# Designing a minibinder for a DUF3467 domain-containing protein

The target is a DUF3467 domain-containing protein from a Trueperaceae bacterium.

Target sequence: MADDQGRPNAPQGARPMKLEIDAETAKGRFVNAAIVTHTEDAFFIDFALAYPRQPVRVLGRMIMSPQHAKALLRTLADNVARFEKRVGEIPERPLPNVGQGDTEPSN

Starting minibinder: SNGIDIVVRLVKYLNEKGELMAVASVNIDYIDDKGKKQNLAILLSGIRAKDVPEIVEVIIRDALKKLSKKKLDAIVDMAMEKLEEKLAQ

A model of the two together, with the target as the first chain:
């Protein structure tokens, strides 16, 4: 409680509600991998950088209830849908105009 | 069937340089050495399709390193087989 790092400081127990994010977290971390597992009581999501012939580096582990994980899935799906409506469809399949010639359809 | 169930989804695309890239999802259900049902899901994006199996194997071996060698090798072998099947499609 002794240090003021340039943010409003509030005592415990009567603290005003606000969003706090430290400077390192605010920088953000690029990730290209997610590792998901669960127990009966929790989901674990490790966000990572994964490149060939390098160690896989976990940059953040998030732990949440199964109910929160399910709600997050819905929230992300909704936000992706909004992105696609305003910006354009995010392709999920191989682009048919490259290497598609006479290849068999795949399911 | 052997207490191991692995589902792989591999979506391939070409980047601006013409390289074959992938978004890969690997979902693993397995029985651990204590007989409990366990899970692992891996998502990779923006990686060359040919590099996906190497990275998935590294993740599986680290995440499941407490399993017996026999069970871990079985899970890795099944995951590699399914990834190679998807890469060939």

All structures here are predicted, and every outcome rests on a score computed from the modelled interface, not on a measurement.

## The binder's second and third strands

Step 1. What does V23->I do in the binder's second strand, where V23 has no steady contact with the target?

Result: The mutation is predicted to be neutral, and the starting design remains the running best. I23 also stays clear of the target, which probably explains why its extra methyl group matters little. Elsewhere, binder K12 gains a backbone hydrogen bond to target R93.

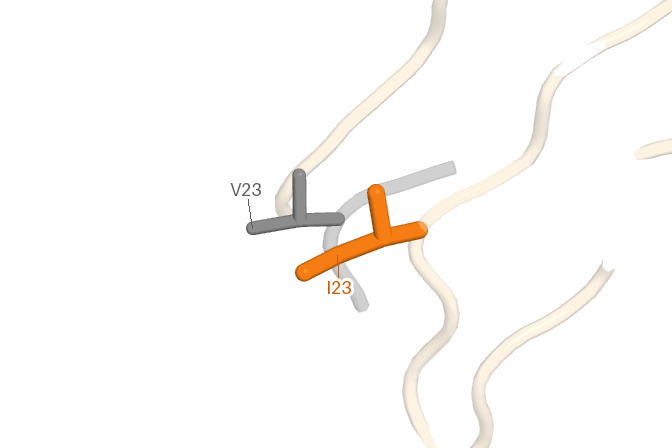
V23->I, with no target residue near enough to draw; close-ups show the old side chain in gray, the new one in orange and target residues in blue. The close-ups each come from a single predicted structure, whose polar contacts are dashed; a bond that most other predictions lack is treated as absent in the text.

Step 2. How does S45->G/I47->V fare in the third strand? Binder S45 pairs backbone to backbone with target N32, while I47 grazes target N32 and A50.

Result: The variant is inferior by the score and is dropped. It cannot be placed on the target with confidence, so its contacts are unknown. Flexible glycine may loosen the strand pairing, but the shorter side chain at 47 could also be responsible.

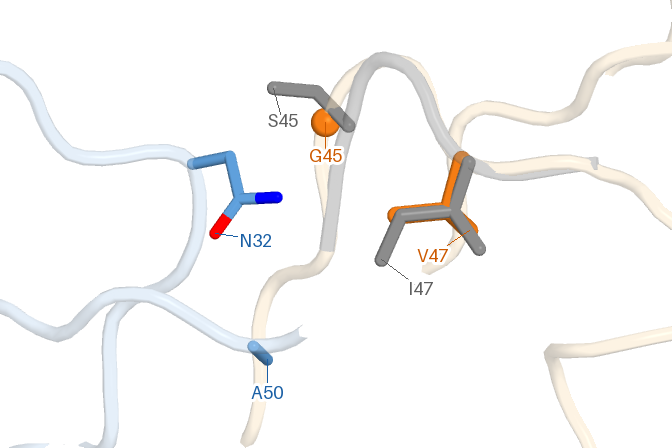
S45->G/I47->V laid onto the earlier design's pose, beside target N32 and A50.

## The first helix and the strand beside it

Step 3. Binder I55, in the first helix, packs against A50, Y51 and P52 in a target loop. What happens with I55->L?

Result: The expected binding is about the same, and I55 stays. Leucine reaches the same three target residues, although binder E54 loses its hydrogen bond to the backbone of target R53. The two isomers seem to cover this nonpolar patch about equally well.

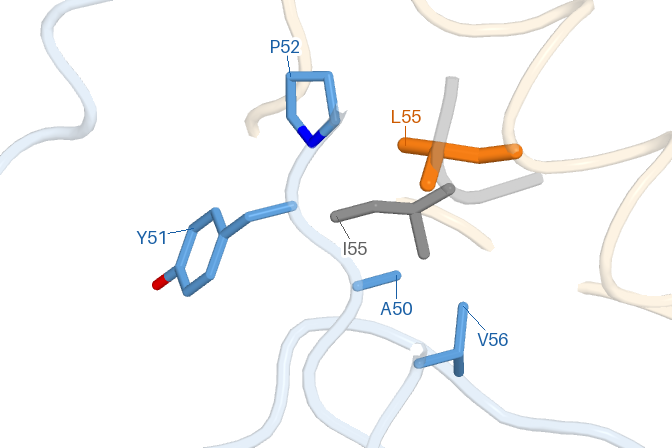
I55->L with target A50, Y51, P52 and V56.

Step 4. What comes of A41->S/D62->Q? In the third strand, binder A41 pairs with the backbone of target V36 and packs against that residue. D62, in the first helix, has no lasting target contact.

Result: This variant is expected to be a stronger binder and becomes the running best. S41 keeps the backbone pairing without the packing, Q62 makes no steady contact, and binder V58 now rests against target V56. That contact may help, but neither mutation can be credited separately.

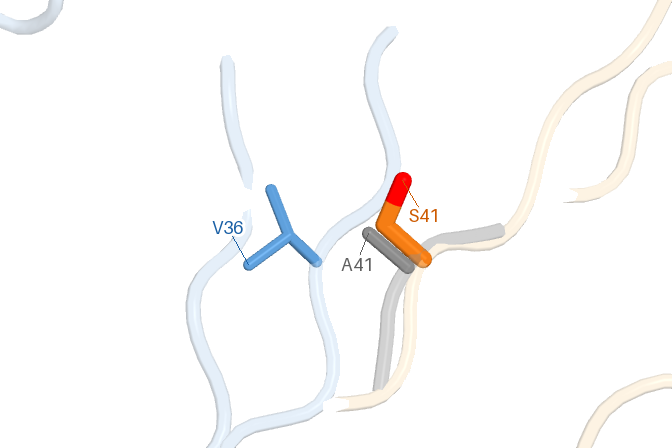
A41->S beside target V36.

Step 5. How does the design respond to I42->L/E54->R? Binder I42, in the third strand, only brushes target A34. E54, in the first helix, lies against target P52 and R53, forming both a salt bridge with R53 and a hydrogen bond to its backbone.

Result: The pair is predicted to be deleterious and is not kept. L42 lightly touches target A34 and I35, while R54 holds none of the glutamate's contacts. Placing a positive charge near the target's arginine is the likelier cause, though it is not tested alone.

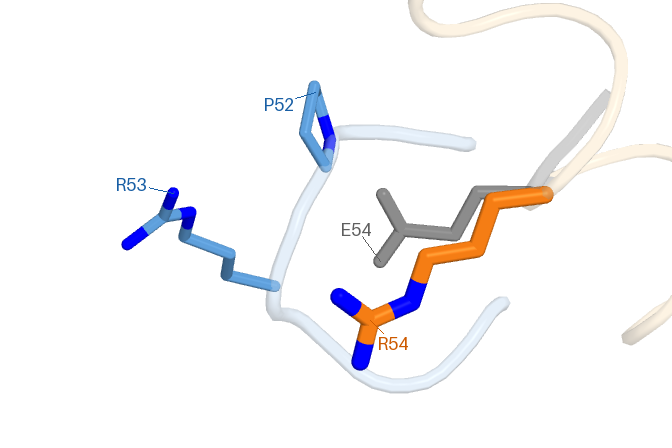
E54->R beside target P52 and R53.

Step 6. What is the effect of I55->V, which shortens the binder side chain lying on target A50, Y51 and P52?

Result: The valine variant is superior by the score and takes over as the running best. V55 still packs against all three residues. Binder S45 adds a backbone hydrogen bond to target N32 and binder I47 settles on target Y51, while binder L44 loses its packing on target A33. A slightly smaller side chain may let its neighbours seat better without giving up the patch.

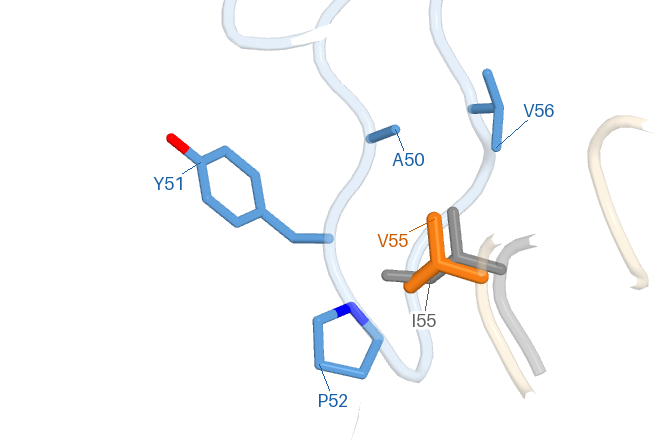
I55->V with target A50, Y51, P52 and V56.

Step 7. Binder I47 now leans on target Y51, and K70, in the second helix, has no steady target contact. Where does I47->E/K70->E lead?

Result: It gives what is expected to be a weaker binder, so both mutations are discarded. E47 still packs on target Y51 and hydrogen-bonds to target N32, E70 makes no steady contact, and binder L14 gains packing on target L95. These contacts do not explain the decline. Partly burying a carboxylate may be costly, but K70->E could contribute too.

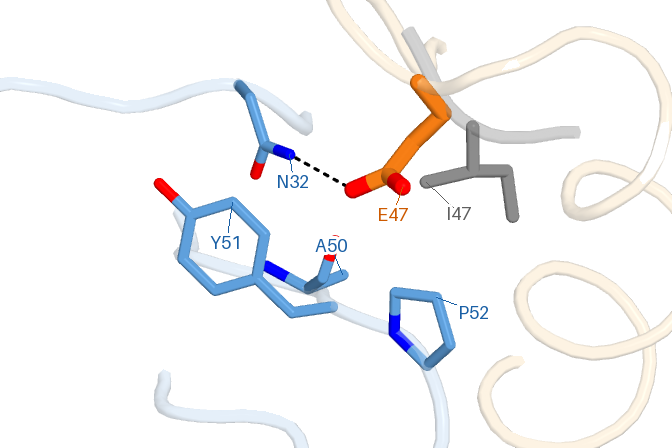
I47->E with target N32, A50, Y51 and P52.

## The third strand and the helix face on the target loop

Step 8. What does N39->T change? Early in the third strand, binder N39 packs against target T37 and H38 and hydrogen-bonds to H38, including its backbone.

Result: The score barely moves, and N39 is retained. T39 only skims target V36, T37 and H38. Since the hydrogen bonds disappear at little cost, they appear to be dispensable, perhaps because water competes for them at this end of the interface.

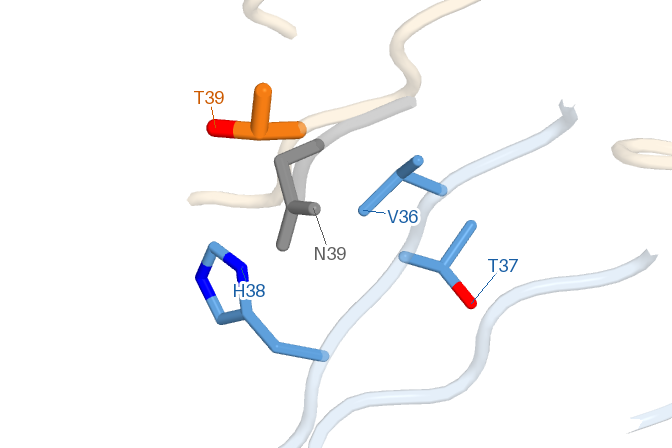
N39->T beside target V36, T37 and H38.

Step 9. In the running best, V58 of the binder's first helix makes only light contact with target V56. How does V58->K fare?

Result: The mutation is predicted to be beneficial and is carried forward. K58 hydrogen-bonds to the backbone of target Y51 and Q54, and binder I59 gains packing on target A50. Lysine's long side chain can bring a donor group to the loop's carbonyl oxygens, which valine cannot do, and this probably helps anchor the helix.

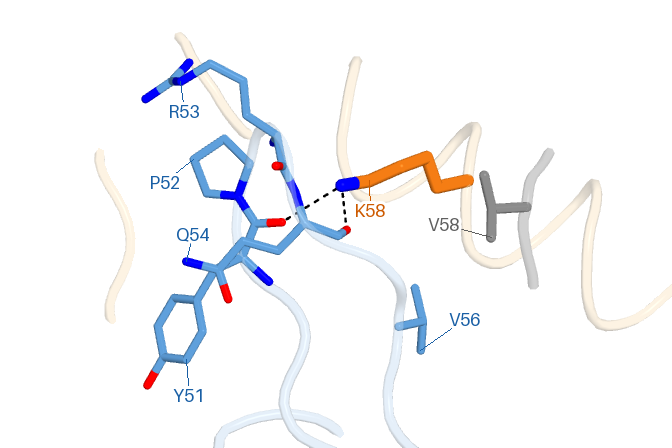
V58->K with target Y51, P52, R53, Q54 and V56.

Step 10. What follows from V55->F, at the binder position that covers target A50, Y51 and P52?

Result: The variant is far inferior by the score, and V55 stays. F55 touches the same three residues, but the binder shifts on the target. Binder S45 loses a backbone hydrogen bond to target N32, and binder I47 and D51 lose their packing on target Y51 and P52, respectively. The ring seems too bulky for a space that accepts valine, isoleucine and leucine.

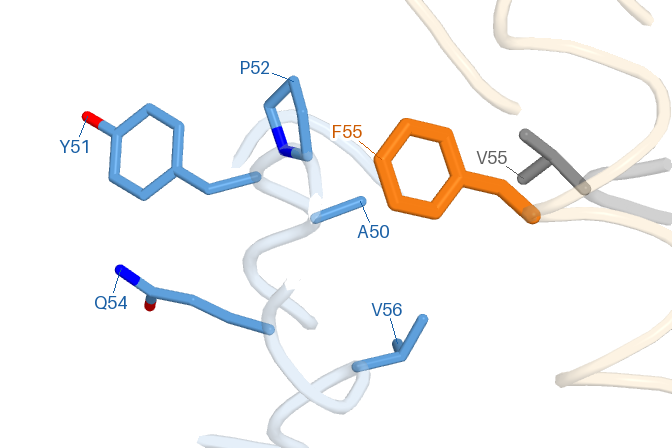
V55->F with target A50, Y51, P52, Q54 and V56.

Step 11. Binder L44, in the third strand, has glancing contacts with target N32, A33 and A50. What does L44->S do?

Result: This change is predicted to be neutral and is not adopted. S44 merely brushes target N32. The leucine apparently adds little to the interface, since a small polar residue serves about as well.

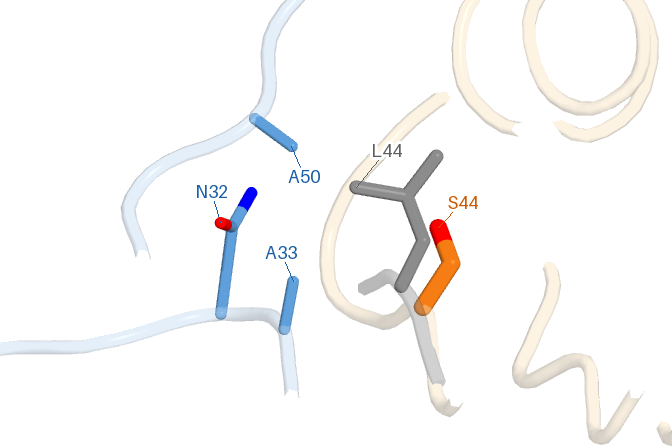
L44->S beside target N32, A33 and A50.

Step 12. How does K58->R compare, given that binder K58 hydrogen-bonds to the backbone of target Y51 and Q54?

Result: Arginine is level with lysine by the score, so K58 remains. R58 keeps the bond to target Q54, loses the one to Y51 and packs along target R53, Q54, P55 and V56. Binder Q62 also gains a hydrogen bond to the backbone of target V56. Either long, basic side chain seems able to hold this loop.

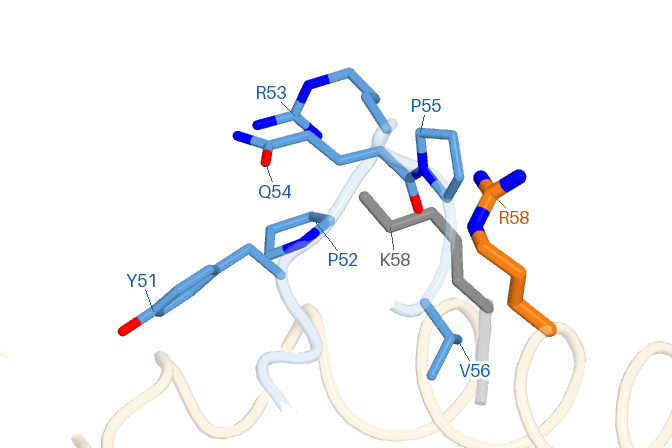
K58->R with the target loop from Y51 to V56.

## The strand pairing and the residues near target R53

Step 13. What happens with K12->Q/S41->L? Binder K12, in the first strand, has no steady target contact, and S41 pairs with the backbone of target V36.

Result: A weaker binder is expected, and the running best is unchanged. Q12 grazes target R93 and P94, while L41 keeps the pairing and packs on target V36. Binder N39 loses hydrogen bonds to target T37 and the H38 backbone, though step 8 suggests that such losses can be tolerated. Leucine may crowd the paired strands, but its effect cannot be separated from that of Q12.

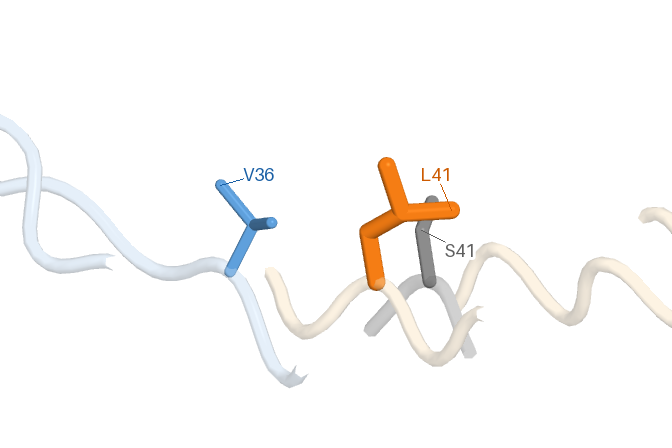
S41->L beside target V36.

Step 14. Binder E54 packs on target P52 and holds target R53 through a salt bridge and a hydrogen bond to its backbone. Its neighbour V55 covers target A50, Y51 and P52. What is the outcome of E54->Q/V55->A?

Result: The combination is predicted to be strongly deleterious and is rejected. Q54 just reaches target P52, A55 just reaches target A50, and the binder moves. Binder I47 leaves target Y51 and binder N39 loses hydrogen bonds, although binder L44 regains packing on target A33. Removing both a charge pair and nonpolar bulk probably releases the loop, with each mutation's share unknown.

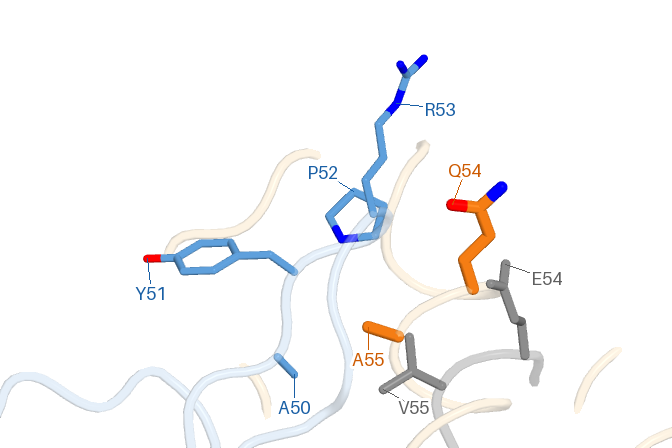
E54->Q/V55->A with target A50, Y51, P52 and R53.

Step 15. What about L40->M in the third strand, where binder L40 lightly touches target I35 and V36?

Result: The variant is neither superior nor inferior by the score, and L40 is kept. M40 packs against target I35 and T37, and binder V11 picks up target R93, but binder N39 loses its hydrogen bonds to target T37. These small gains and losses may cancel.

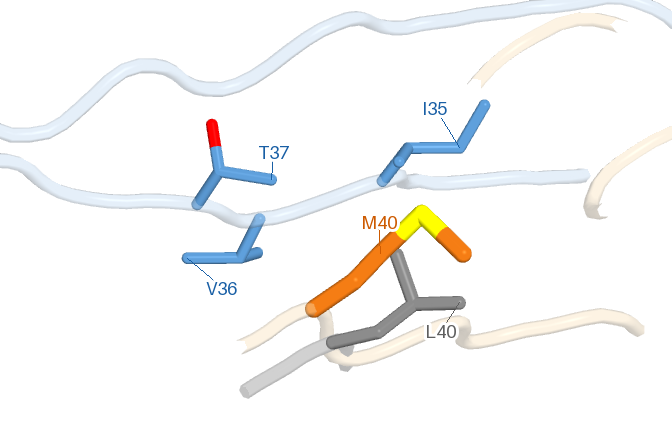
L40->M beside target I35, V36 and T37.

Step 16. Binder R48, in the third strand, sits close to the like charge of target R53. How does R48->F turn out?

Result: The predicted effect is neutral, leaving R48 in place. F48 makes no steady contact with the target. Any repulsion between the two arginines is probably mild, as flexible side chains can move apart and water screens their charges.

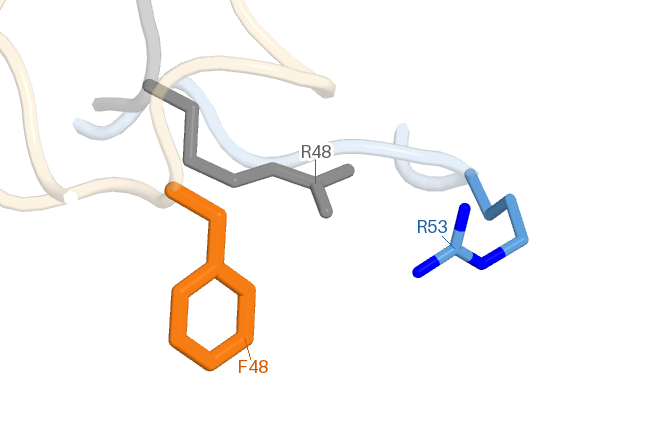
R48->F near target R53.

Step 17. What does D51->V do in the binder's first helix, where D51 packs against target P52?

Result: The variant is expected to be a much weaker binder, so D51 stays. V51 still packs on target P52, and binder K58 gains packing on target V56. However, binder N39 loses its hydrogen bonds to target T37, and binder S45 loses a backbone hydrogen bond to target N32.

The local packing does not account for so large a drop. D51 forms a salt bridge with target R53 in the starting design, so its charge may still matter, or valine may suit this part of the helix poorly.

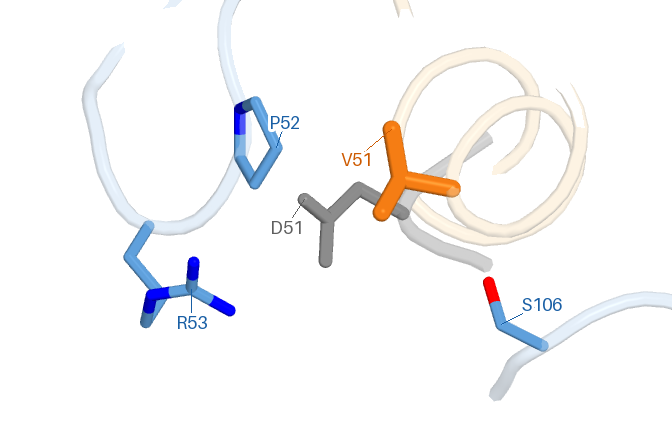
D51->V with target P52, R53 and S106.

## The margins of the interface

Step 18. How does I42->M fare, at a third-strand position where the binder only grazes target A34?

Result: Predicted binding is essentially unchanged, and the mutation is not taken up. M42 skims target A34 and I35. Binder V11 and L44 gain packing on target R93 and A33, respectively, while binder N39 loses its bonds to target T37 and binder I59 leaves target A50. Position 42 seems to have little direct role in the interface.

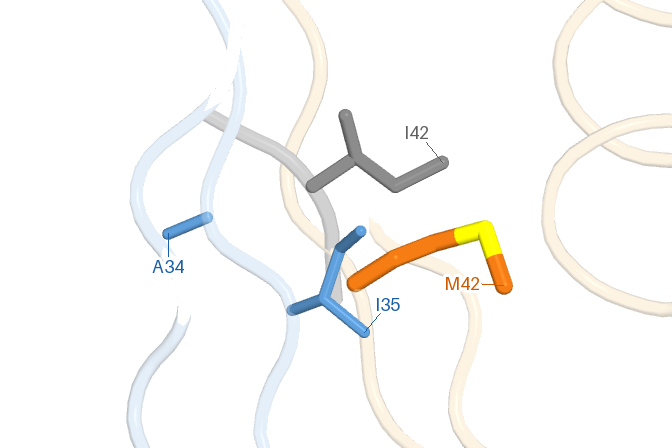
I42->M beside target A34 and I35.

Step 19. Binder Q89, at the C-terminus, has no steady target contact. What comes of Q89->H?

Result: The mutation is predicted to be neutral, and Q89 is retained. H89 does not engage the target either, which is the likely reason.

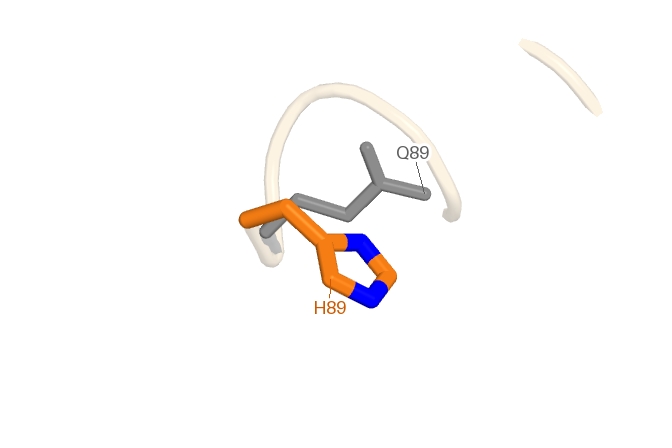
Q89->H with the old binder laid onto the new pose and no target residue near enough to draw.

## What the predictions favor at this interface

The overall best is the design from step 9, carrying A41->S/I55->V/V58->K/D62->Q. It is far superior to the start by the score, and its interface is predicted with confidence.

Final sequence: SNGIDIVVRLVKYLNEKGELMAVASVNIDYIDDKGKKQNLSILLSGIRAKDVPEVVEKIIRQALKKLSKKKLDAIVDMAMEKLEEKLAQ

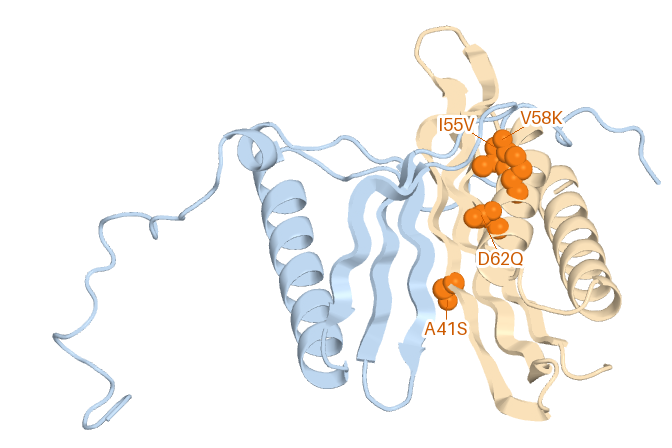
The final complex, with the target in pale blue, the binder in pale orange and side chains that differ from the start as orange spheres.

The predictions favor a binder that pairs one strand with the target while a helix holds the target's A50 to V56 loop. Binder S41, L43 and S45 pair through their backbones with target V36, A34 and N32. A small residue at 41 and an isoleucine at 47, lying on target Y51, appear to suit this strand. Leucine at 41, glycine at 45 and valine or glutamate at 47 call for caution, though each is seen only in a double mutant.

On the binder's helix, position 55 favors a modest aliphatic side chain against target A50, Y51 and P52. Valine scores best, phenylalanine is predicted to be strongly deleterious, and alanine may be too small. Position 58 favors lysine or arginine reaching the loop's backbone, while I59 packs on target I35, A50 and V56. Near target P52 and R53, the predictions favor keeping the acidic D51 and E54, with firmer evidence for D51 because it is changed alone.

Binder positions 23, 39, 40, 42, 44, 48 and 89 tolerate the single substitutions tried, with no predicted gain. The models give most reason to preserve the strand pairing, the close fit at 55, the donor at 58 and the acidic residues near target R53.